Designing a minibinder against a recombinase

The target is a resolvase/invertase-type recombinase catalytic domain-containing protein from Actinomycetes.

Target sequence: MKVGYARVSTIEQDAERQVARLLELGVPEDRIYSDVGFSGAKMTRTGLDNALAAVREGDTFVVPALDRLARNTEGALEVVRRLTDAGVIFQNGTTPYDPKDPMAKLFFTILAAVAEAEGGWISIRTREAMARPKVRAKLKGRRPKLTERQDESIAKHMAAGDLAVAEIAHMFNTSRTGVYRAVDRHNKRQPPKAGE

Starting binder sequence: SREKIIKFLDELIEKYEKKVDAELAKRLDKFKEKLIEAFEEYGDNLGDYIQVLEQVLEYLKKNSEDYGEMTKIMIKILEEYIKFVKKELKKE

The predicted pose of the binder on its target:
Amino acid sequence: MKVGYARVSTIEQDAERQVARLLELGVPEDRIYSDVGFSGAKMTRTGLDNALAAVREGDTFVVPALDRLARNTEGALEVVRRLTDAGVIFQNGTTPYDPKDPMAKLFFTILAAVAEAEGGWISIRTREAMARPKVRAKLKGRRPKLTERQDESIAKHMAAGDLAVAEIAHMFNTSRTGVYRAVDRHNKRQPPKAGE
Amino acid sequence: SREKIIKFLDELIEKYEKKVDAELAKRLDKFKEKLIEAFEEYGDNLGDYIQVLEQVLEYLKKNSEDYGEMTKIMIKILEEYIKFVKKELKKE
């Protein structure tokens, strides 16, 4: 049994177009659910919640396109994961997502990686706007060259392998290149070992 | 070869990390790790792998108009990555 869902714009023509698309995909008219993209100050999910309540294991949950499922990629993937965990087949347009198909797994794995970084970008863009004075204050402290003790500490972290290079760079308010340069400076300060 | 593809991806991500602040660089490093994991899991057939990468890129481009800078950067990364993997496929 198919259940259909789409977020639609406030434009009536768009709502009609998405409904027509779901009908073409074989969704019965009485099993089509929708939400208007701008429904005032509140985020409205009544259509989505009703569609999710209507599906059962073995049913197919159909969207006209993936961007009609949620406002962002992370939101869409969360719903898809919930559907597949419940044994509901997710269908994006004419393409069913089979959780056993390696290529479908790969597609959503990469898209999930993008969504995770997008979430960070949204936060970072807000923090970047607020934090340019803070980053400038921190960069003021970072503009002075790394000390010999800092070079040594960076080299110890690199040798231990317990942190990613980017994490070390953040810890010492420097770049990934700055981490490698700190290691190089530290190594050049070391007495040569016999046979080297 | 698999080693060449992983090395190229590491160098490609590092190129873009130099153009952004430390927090964005951290996100790109995680993105790199996920791409490497995906390649190690699913990269045995380069033709199929490329086809899926192109599908992701097409989806992102269709929906990119309101994207932040991170998504635009990832689109550019995927474009360059796909180009390199296609070059490696021709050698096989």

Every structure here is computed, and every verdict on binding is a prediction drawn from a modeled interface, not a measurement.

Step 1 makes the binder substitution I75->M, and the design ranks about the same. Neither side chain at this helix 4 position keeps a contact with the target, although the pose shifts. The starting sequence remains the best design so far.

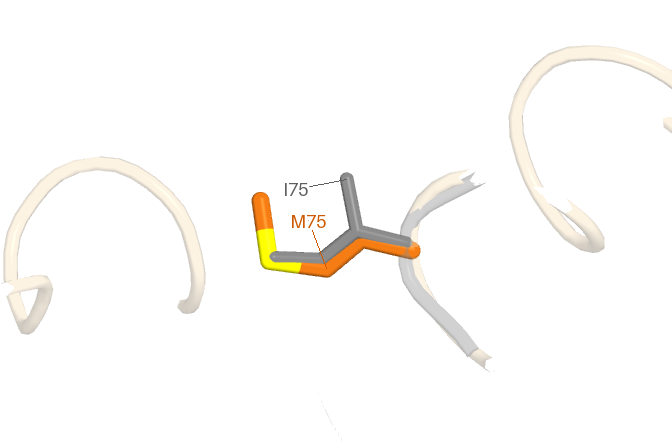
I75->M, with the old binder laid onto the new pose and no target residue close enough to draw; close-ups show old side chains gray, new ones orange and target residues blue. Throughout, dashed lines are the polar contacts of just the one model drawn; the description keeps to bonds found in a majority of the models.

Step 2, A38->S + V52->F, ranks far worse and is discarded. A38 in helix 2 grazes the target, while V52 in helix 3 sits against target M103, L106 and F107. Phenylalanine may be too bulky there, or serine too polar near target L106 and I110, but the variant yields no reliable pose and neither substitution is tested alone.

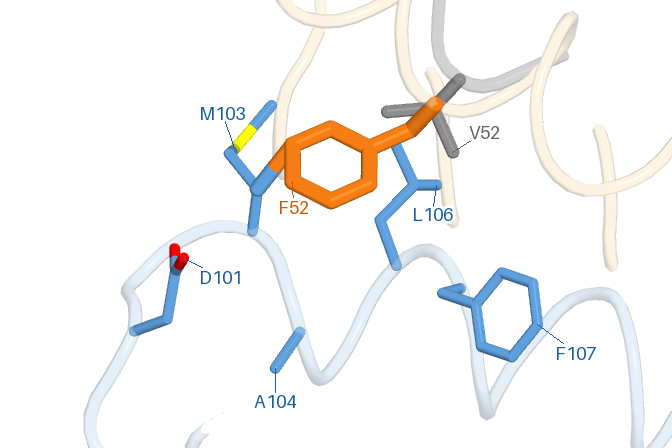
V52->F beside target M103, L106 and F107.

With K34->R + M70->S in step 3, predicted affinity is essentially unchanged. R34 in helix 2 retains the contact with target A113 and adds a salt bridge to E116. S70 in helix 4 trades packing against target A117 for a hydrogen bond to E118. The new polar contacts bring no net benefit, and the pair is dropped.

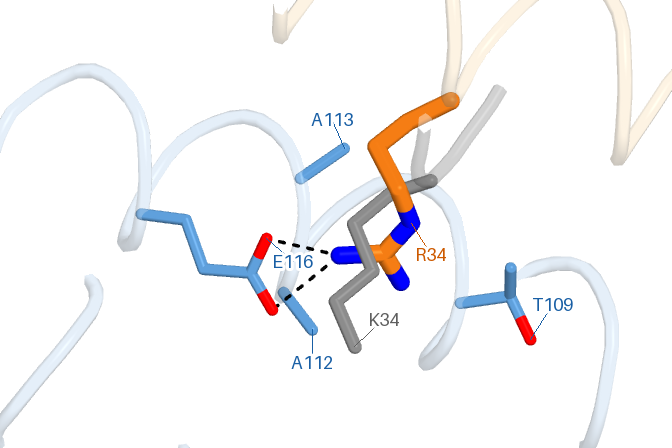
K34->R beside target A113 and E116.

Step 4 tries R27->Y, and the ranking holds level. Arginine at this helix 2 site has no lasting partner, whereas tyrosine, in a shifted pose, lies against target E116, A117, G120 and I124. Touching more of the target is not enough, and R27 stays.

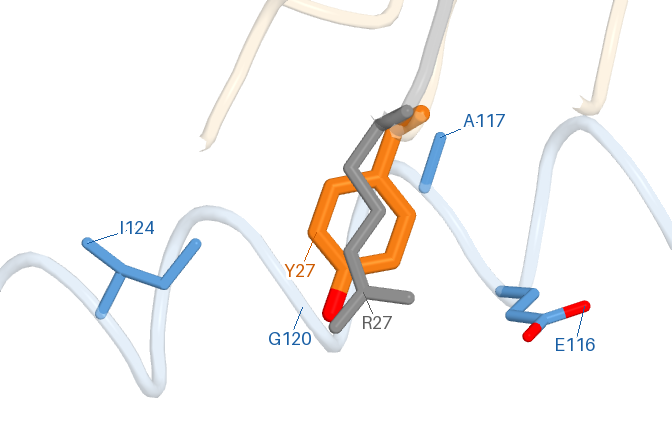
R27->Y overlaid near target E116, A117, G120 and I124.

In step 5, Y42->F + G68->S ranks about the same. F42 in helix 2 meets target P102, K105 and L106 just as tyrosine does, suggesting that the hydroxyl is dispensable. Binder loop residue S68 gains a hydrogen bond to target E118. Neither substitution is kept.

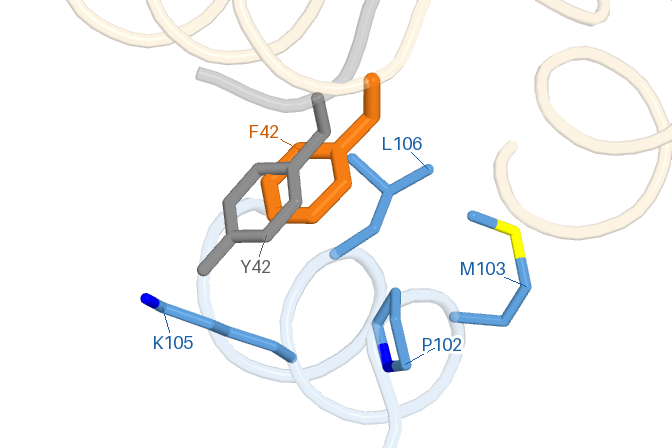
Y42->F beside target P102, K105 and L106.

Step 6, E14->Q + L24->H, makes no real difference to predicted affinity. These positions, in helices 1 and 2, lack stable target contacts before and after, which may explain the indifference. Both are set aside.

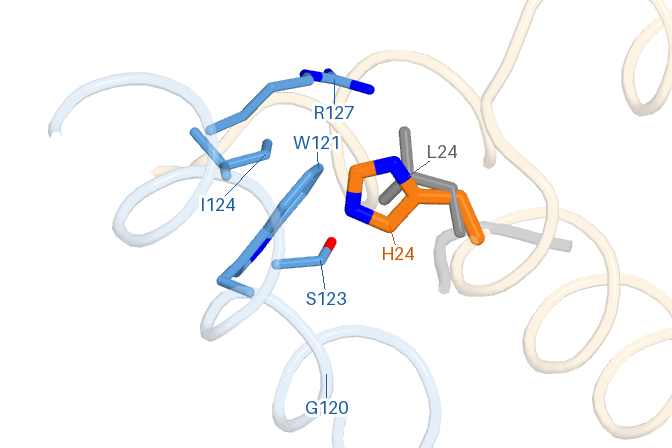
L24->H near target W121, I124 and R127.

L24->F + K32->R, in step 7, also leaves the rank where it is. The pose moves, and both helix 2 positions acquire partners: F24 meets target W121 and I124, and R32 meets target R176. Repulsion between the arginines could offset the new hydrophobic packing, but the effects are not separated. The starting design stands.

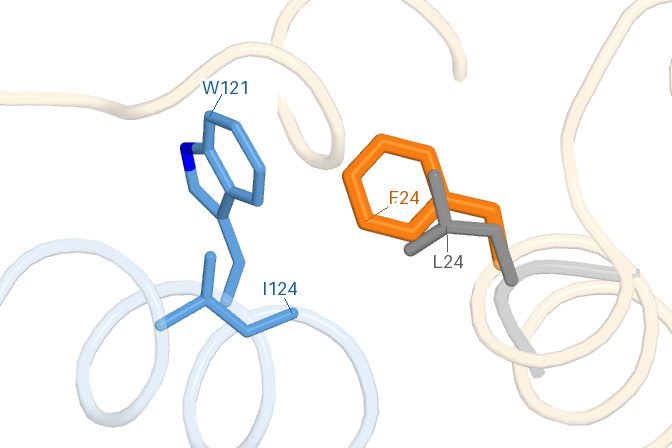
L24->F overlaid near target W121 and I124.

Step 8 introduces D21->F + E69->I, and predicted affinity is lower. Neither original acid holds the target; afterward, F21 in a loop still has no partner, and I69 in helix 4 only brushes target E118. The pose shifts, but the contacts do not clearly explain the loss. The pair is rejected.

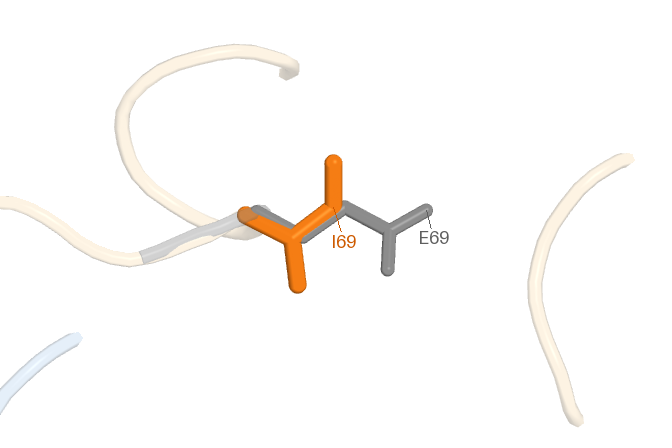
E69->I overlaid, with no target residue close enough to draw.

Step 9, Q51->F + N63->T, ranks far better. Both sites lie in helix 3. Where Q51 has no settled contact, F51 rests against target T95 and M103, and position 63 moves from target D67 to R71. In the shifted pose, binder V52 reaches target I110, and binder Q55 leaves target F107 to hydrogen bond with N92 and Y97. The ring plausibly extends the hydrophobic interface, though the credit belongs to the pair. This becomes the best design so far.

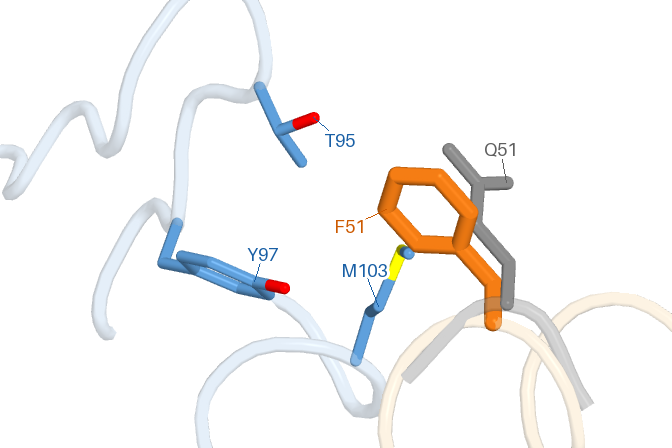
Q51->F overlaid near target T95, Y97 and M103.

Step 10 adds E65->F + M74->R to that design, and it ranks worse. F65, in a loop, gains contacts with target R71, N72 and T73. In helix 4, M74 spans target V114, A117 and E118; arginine keeps only V114 of these and forms a salt bridge with E116. Binder F31 also loses target A117. A charge may suit this largely nonpolar patch poorly, although F65 could share the blame. Neither is carried forward.

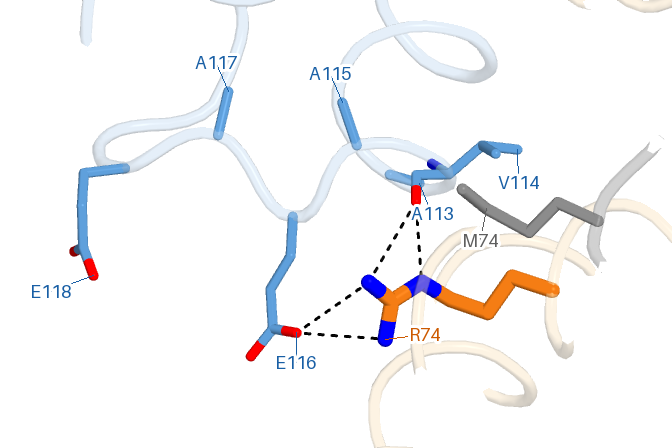
M74->R beside target V114, E116, A117 and E118.

Step 11 makes M74->I alone, and predicted affinity is far lower. Isoleucine touches target V114 but no longer A117 or E118. As the pose shifts, binder F31, F51 and V52 lose target A117, T95 and I110, respectively. Hydrophobicity alone seems insufficient: the long, flexible methionine probably fits where a shorter, branched chain cannot. M74 stays.

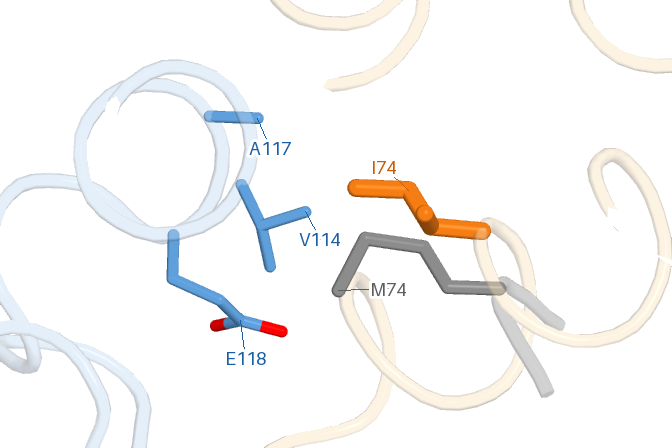
M74->I beside target V114, A117 and E118.

With Y59->F in step 12, predicted affinity is higher. This helix 3 tyrosine lies against target L66, D67 and T73 and hydrogen bonds to the backbone of A70, N72 and T73. Phenylalanine gives up those bonds but extends its packing to target N72, A76 and L111, perhaps because the ring settles more snugly without its hydroxyl. The shifted pose also brings binder I6 to target Y180, and binder D10 and E14 into salt bridges with target R181. F59 joins the best design so far.

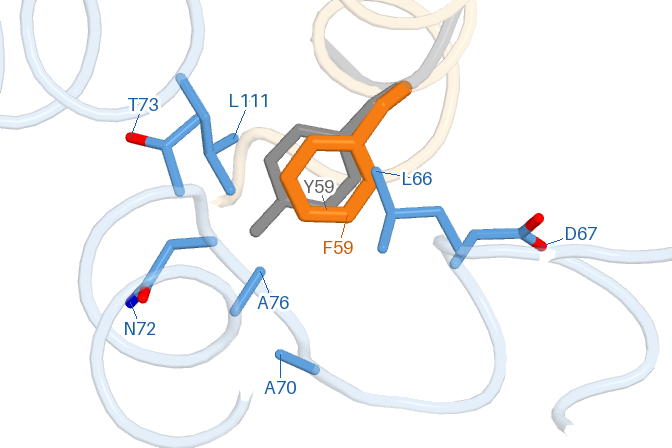
Y59->F overlaid near target L66, D67, T73, A76 and L111.

Step 13 reverses a charge with E40->K, and the design ranks about the same. This helix 2 position loses its salt bridge to target R176 and its hydrogen bond to Y180, and the new contacts of binder I6, D10 and E14 vanish too. That patch therefore appears to contribute little. E40 is retained.

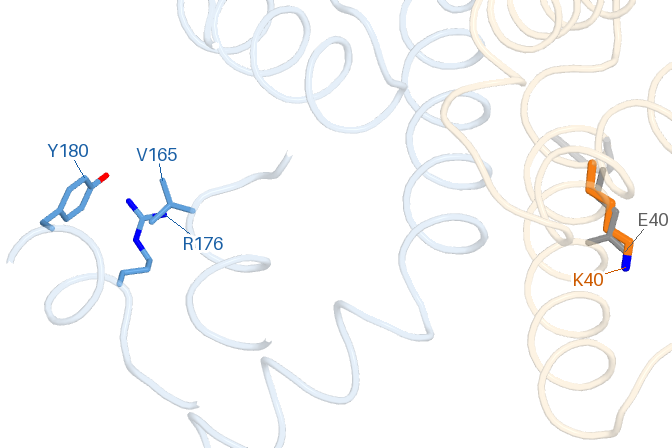
E40->K near target V165, R176 and Y180.

In step 14, Q55->T + V56->I ranks better. In helix 3, T55 gives up glutamine's hydrogen bonds to target N92 and Y97 and only skims them. I56, one carbon larger than valine, keeps target F107 and I110 and adds L111 and V114. Binder L35 and Y49 also reach target I110. Fuller nonpolar packing seems to outweigh the lost bonds, although neither substitution is isolated. Both are carried forward.

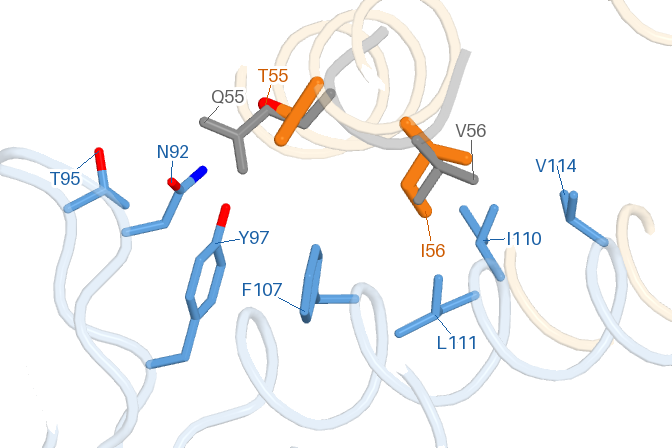
Q55->T + V56->I beside target N92, Y97, F107, I110, L111 and V114.

Step 15, E33->D + K72->A, leaves predicted affinity much as it is. In helix 2, position 33 loses a faint contact with target S175 and R176, while A72 in helix 4 meets target M171 in an altered pose. Salt bridges form with target R149 and D162, and one with R181 breaks. The exchange gains nothing and is not adopted.

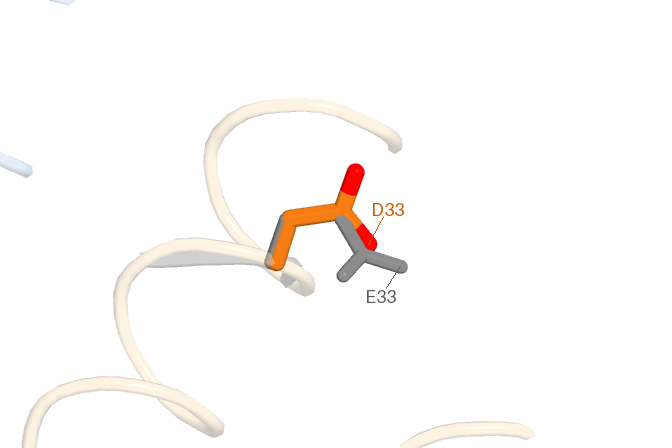
E33->D overlaid, with no target residue close enough to draw.

E23->F, in step 16, ranks on a par with the best design so far. The helix 2 glutamate has no regular partner, and phenylalanine merely grazes target W121, probably burying too little surface to matter. The pose shifts, and binder I6 and D10 again lose contacts without evident cost. E23 stays.

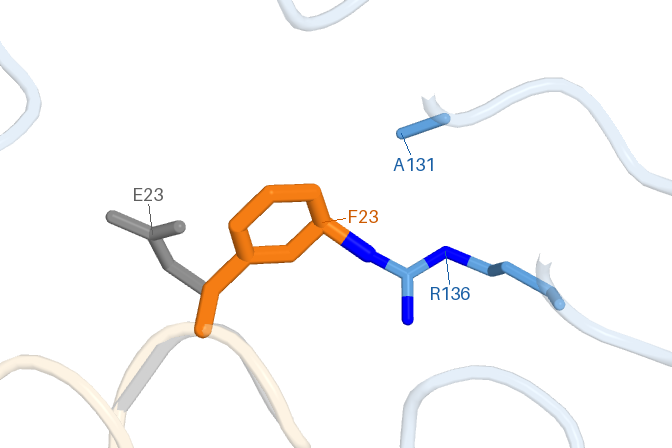
E23->F overlaid near target A131 and R136.

Step 17 tries K34->Q, and predicted affinity hardly moves. Glutamine preserves this helix 2 contact with target A113 and adds a hydrogen bond to E116. As in step 3, engaging that glutamate brings no benefit, perhaps because water competes for it. K34 is kept.

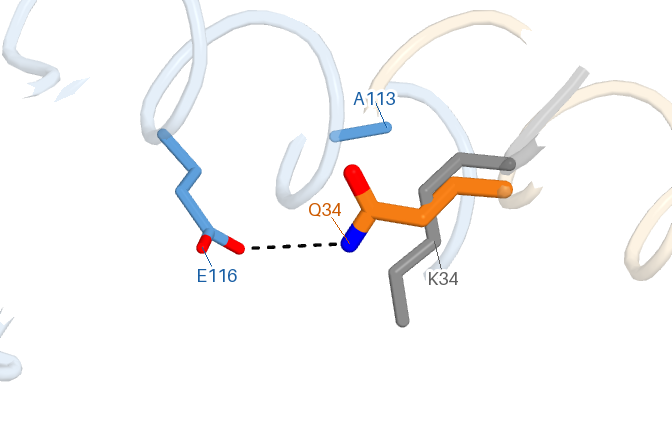
K34->Q beside target A113 and E116.

The best design overall comes from step 14. It carries Q51->F + Q55->T + V56->I + Y59->F + N63->T, ranks far better than the start and has a confidently predicted interface.

Final binder sequence: SREKIIKFLDELIEKYEKKVDAELAKRLDKFKEKLIEAFEEYGDNLGDYIFVLETILEFLKKTSEDYGEMTKIMIKILEEYIKFVKKELKKE

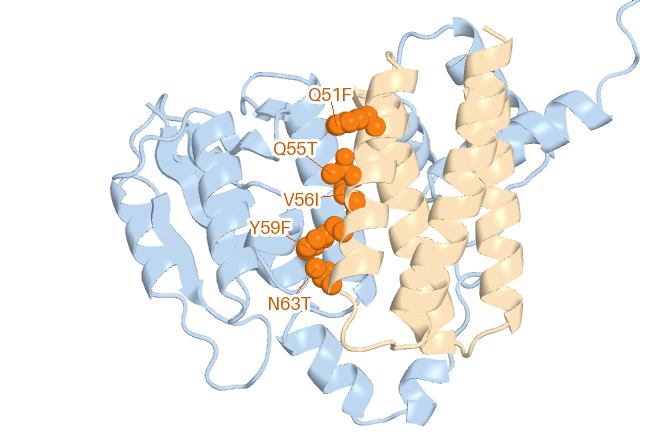
The final complex, with the target pale blue, the binder pale orange and side chains that differ from the start as orange spheres.

The predictions favor closely fitted nonpolar side chains along the target helix that presents M103, L106, F107, I110, L111 and V114. Binder helix 3 holds every retained substitution. The favored arrangement has phenylalanine at 51 against target T95 and M103, compact valine at 52, isoleucine at 56, and phenylalanine rather than tyrosine at 59 against target L66, T73 and A76. Small threonines accompany these at 55 and 63, though their separate effects are unknown. Binder F31, L35 and Y49 support the same surface, and position 74 favors methionine spanning target V114, A117 and E118.

The predictions argue against isoleucine at binder position 74 and, less certainly because they come in pairs, against A38->S + V52->F, D21->F + E69->I and E65->F + M74->R. Extra polar contacts to target E116 or E118 and added packing near W121 bring no evident gain, and salt bridges to target R176 and R181 appear dispensable. Predicted affinity responds most to hydrophobic fit at the center of the interface, even at the price of hydrogen bonds.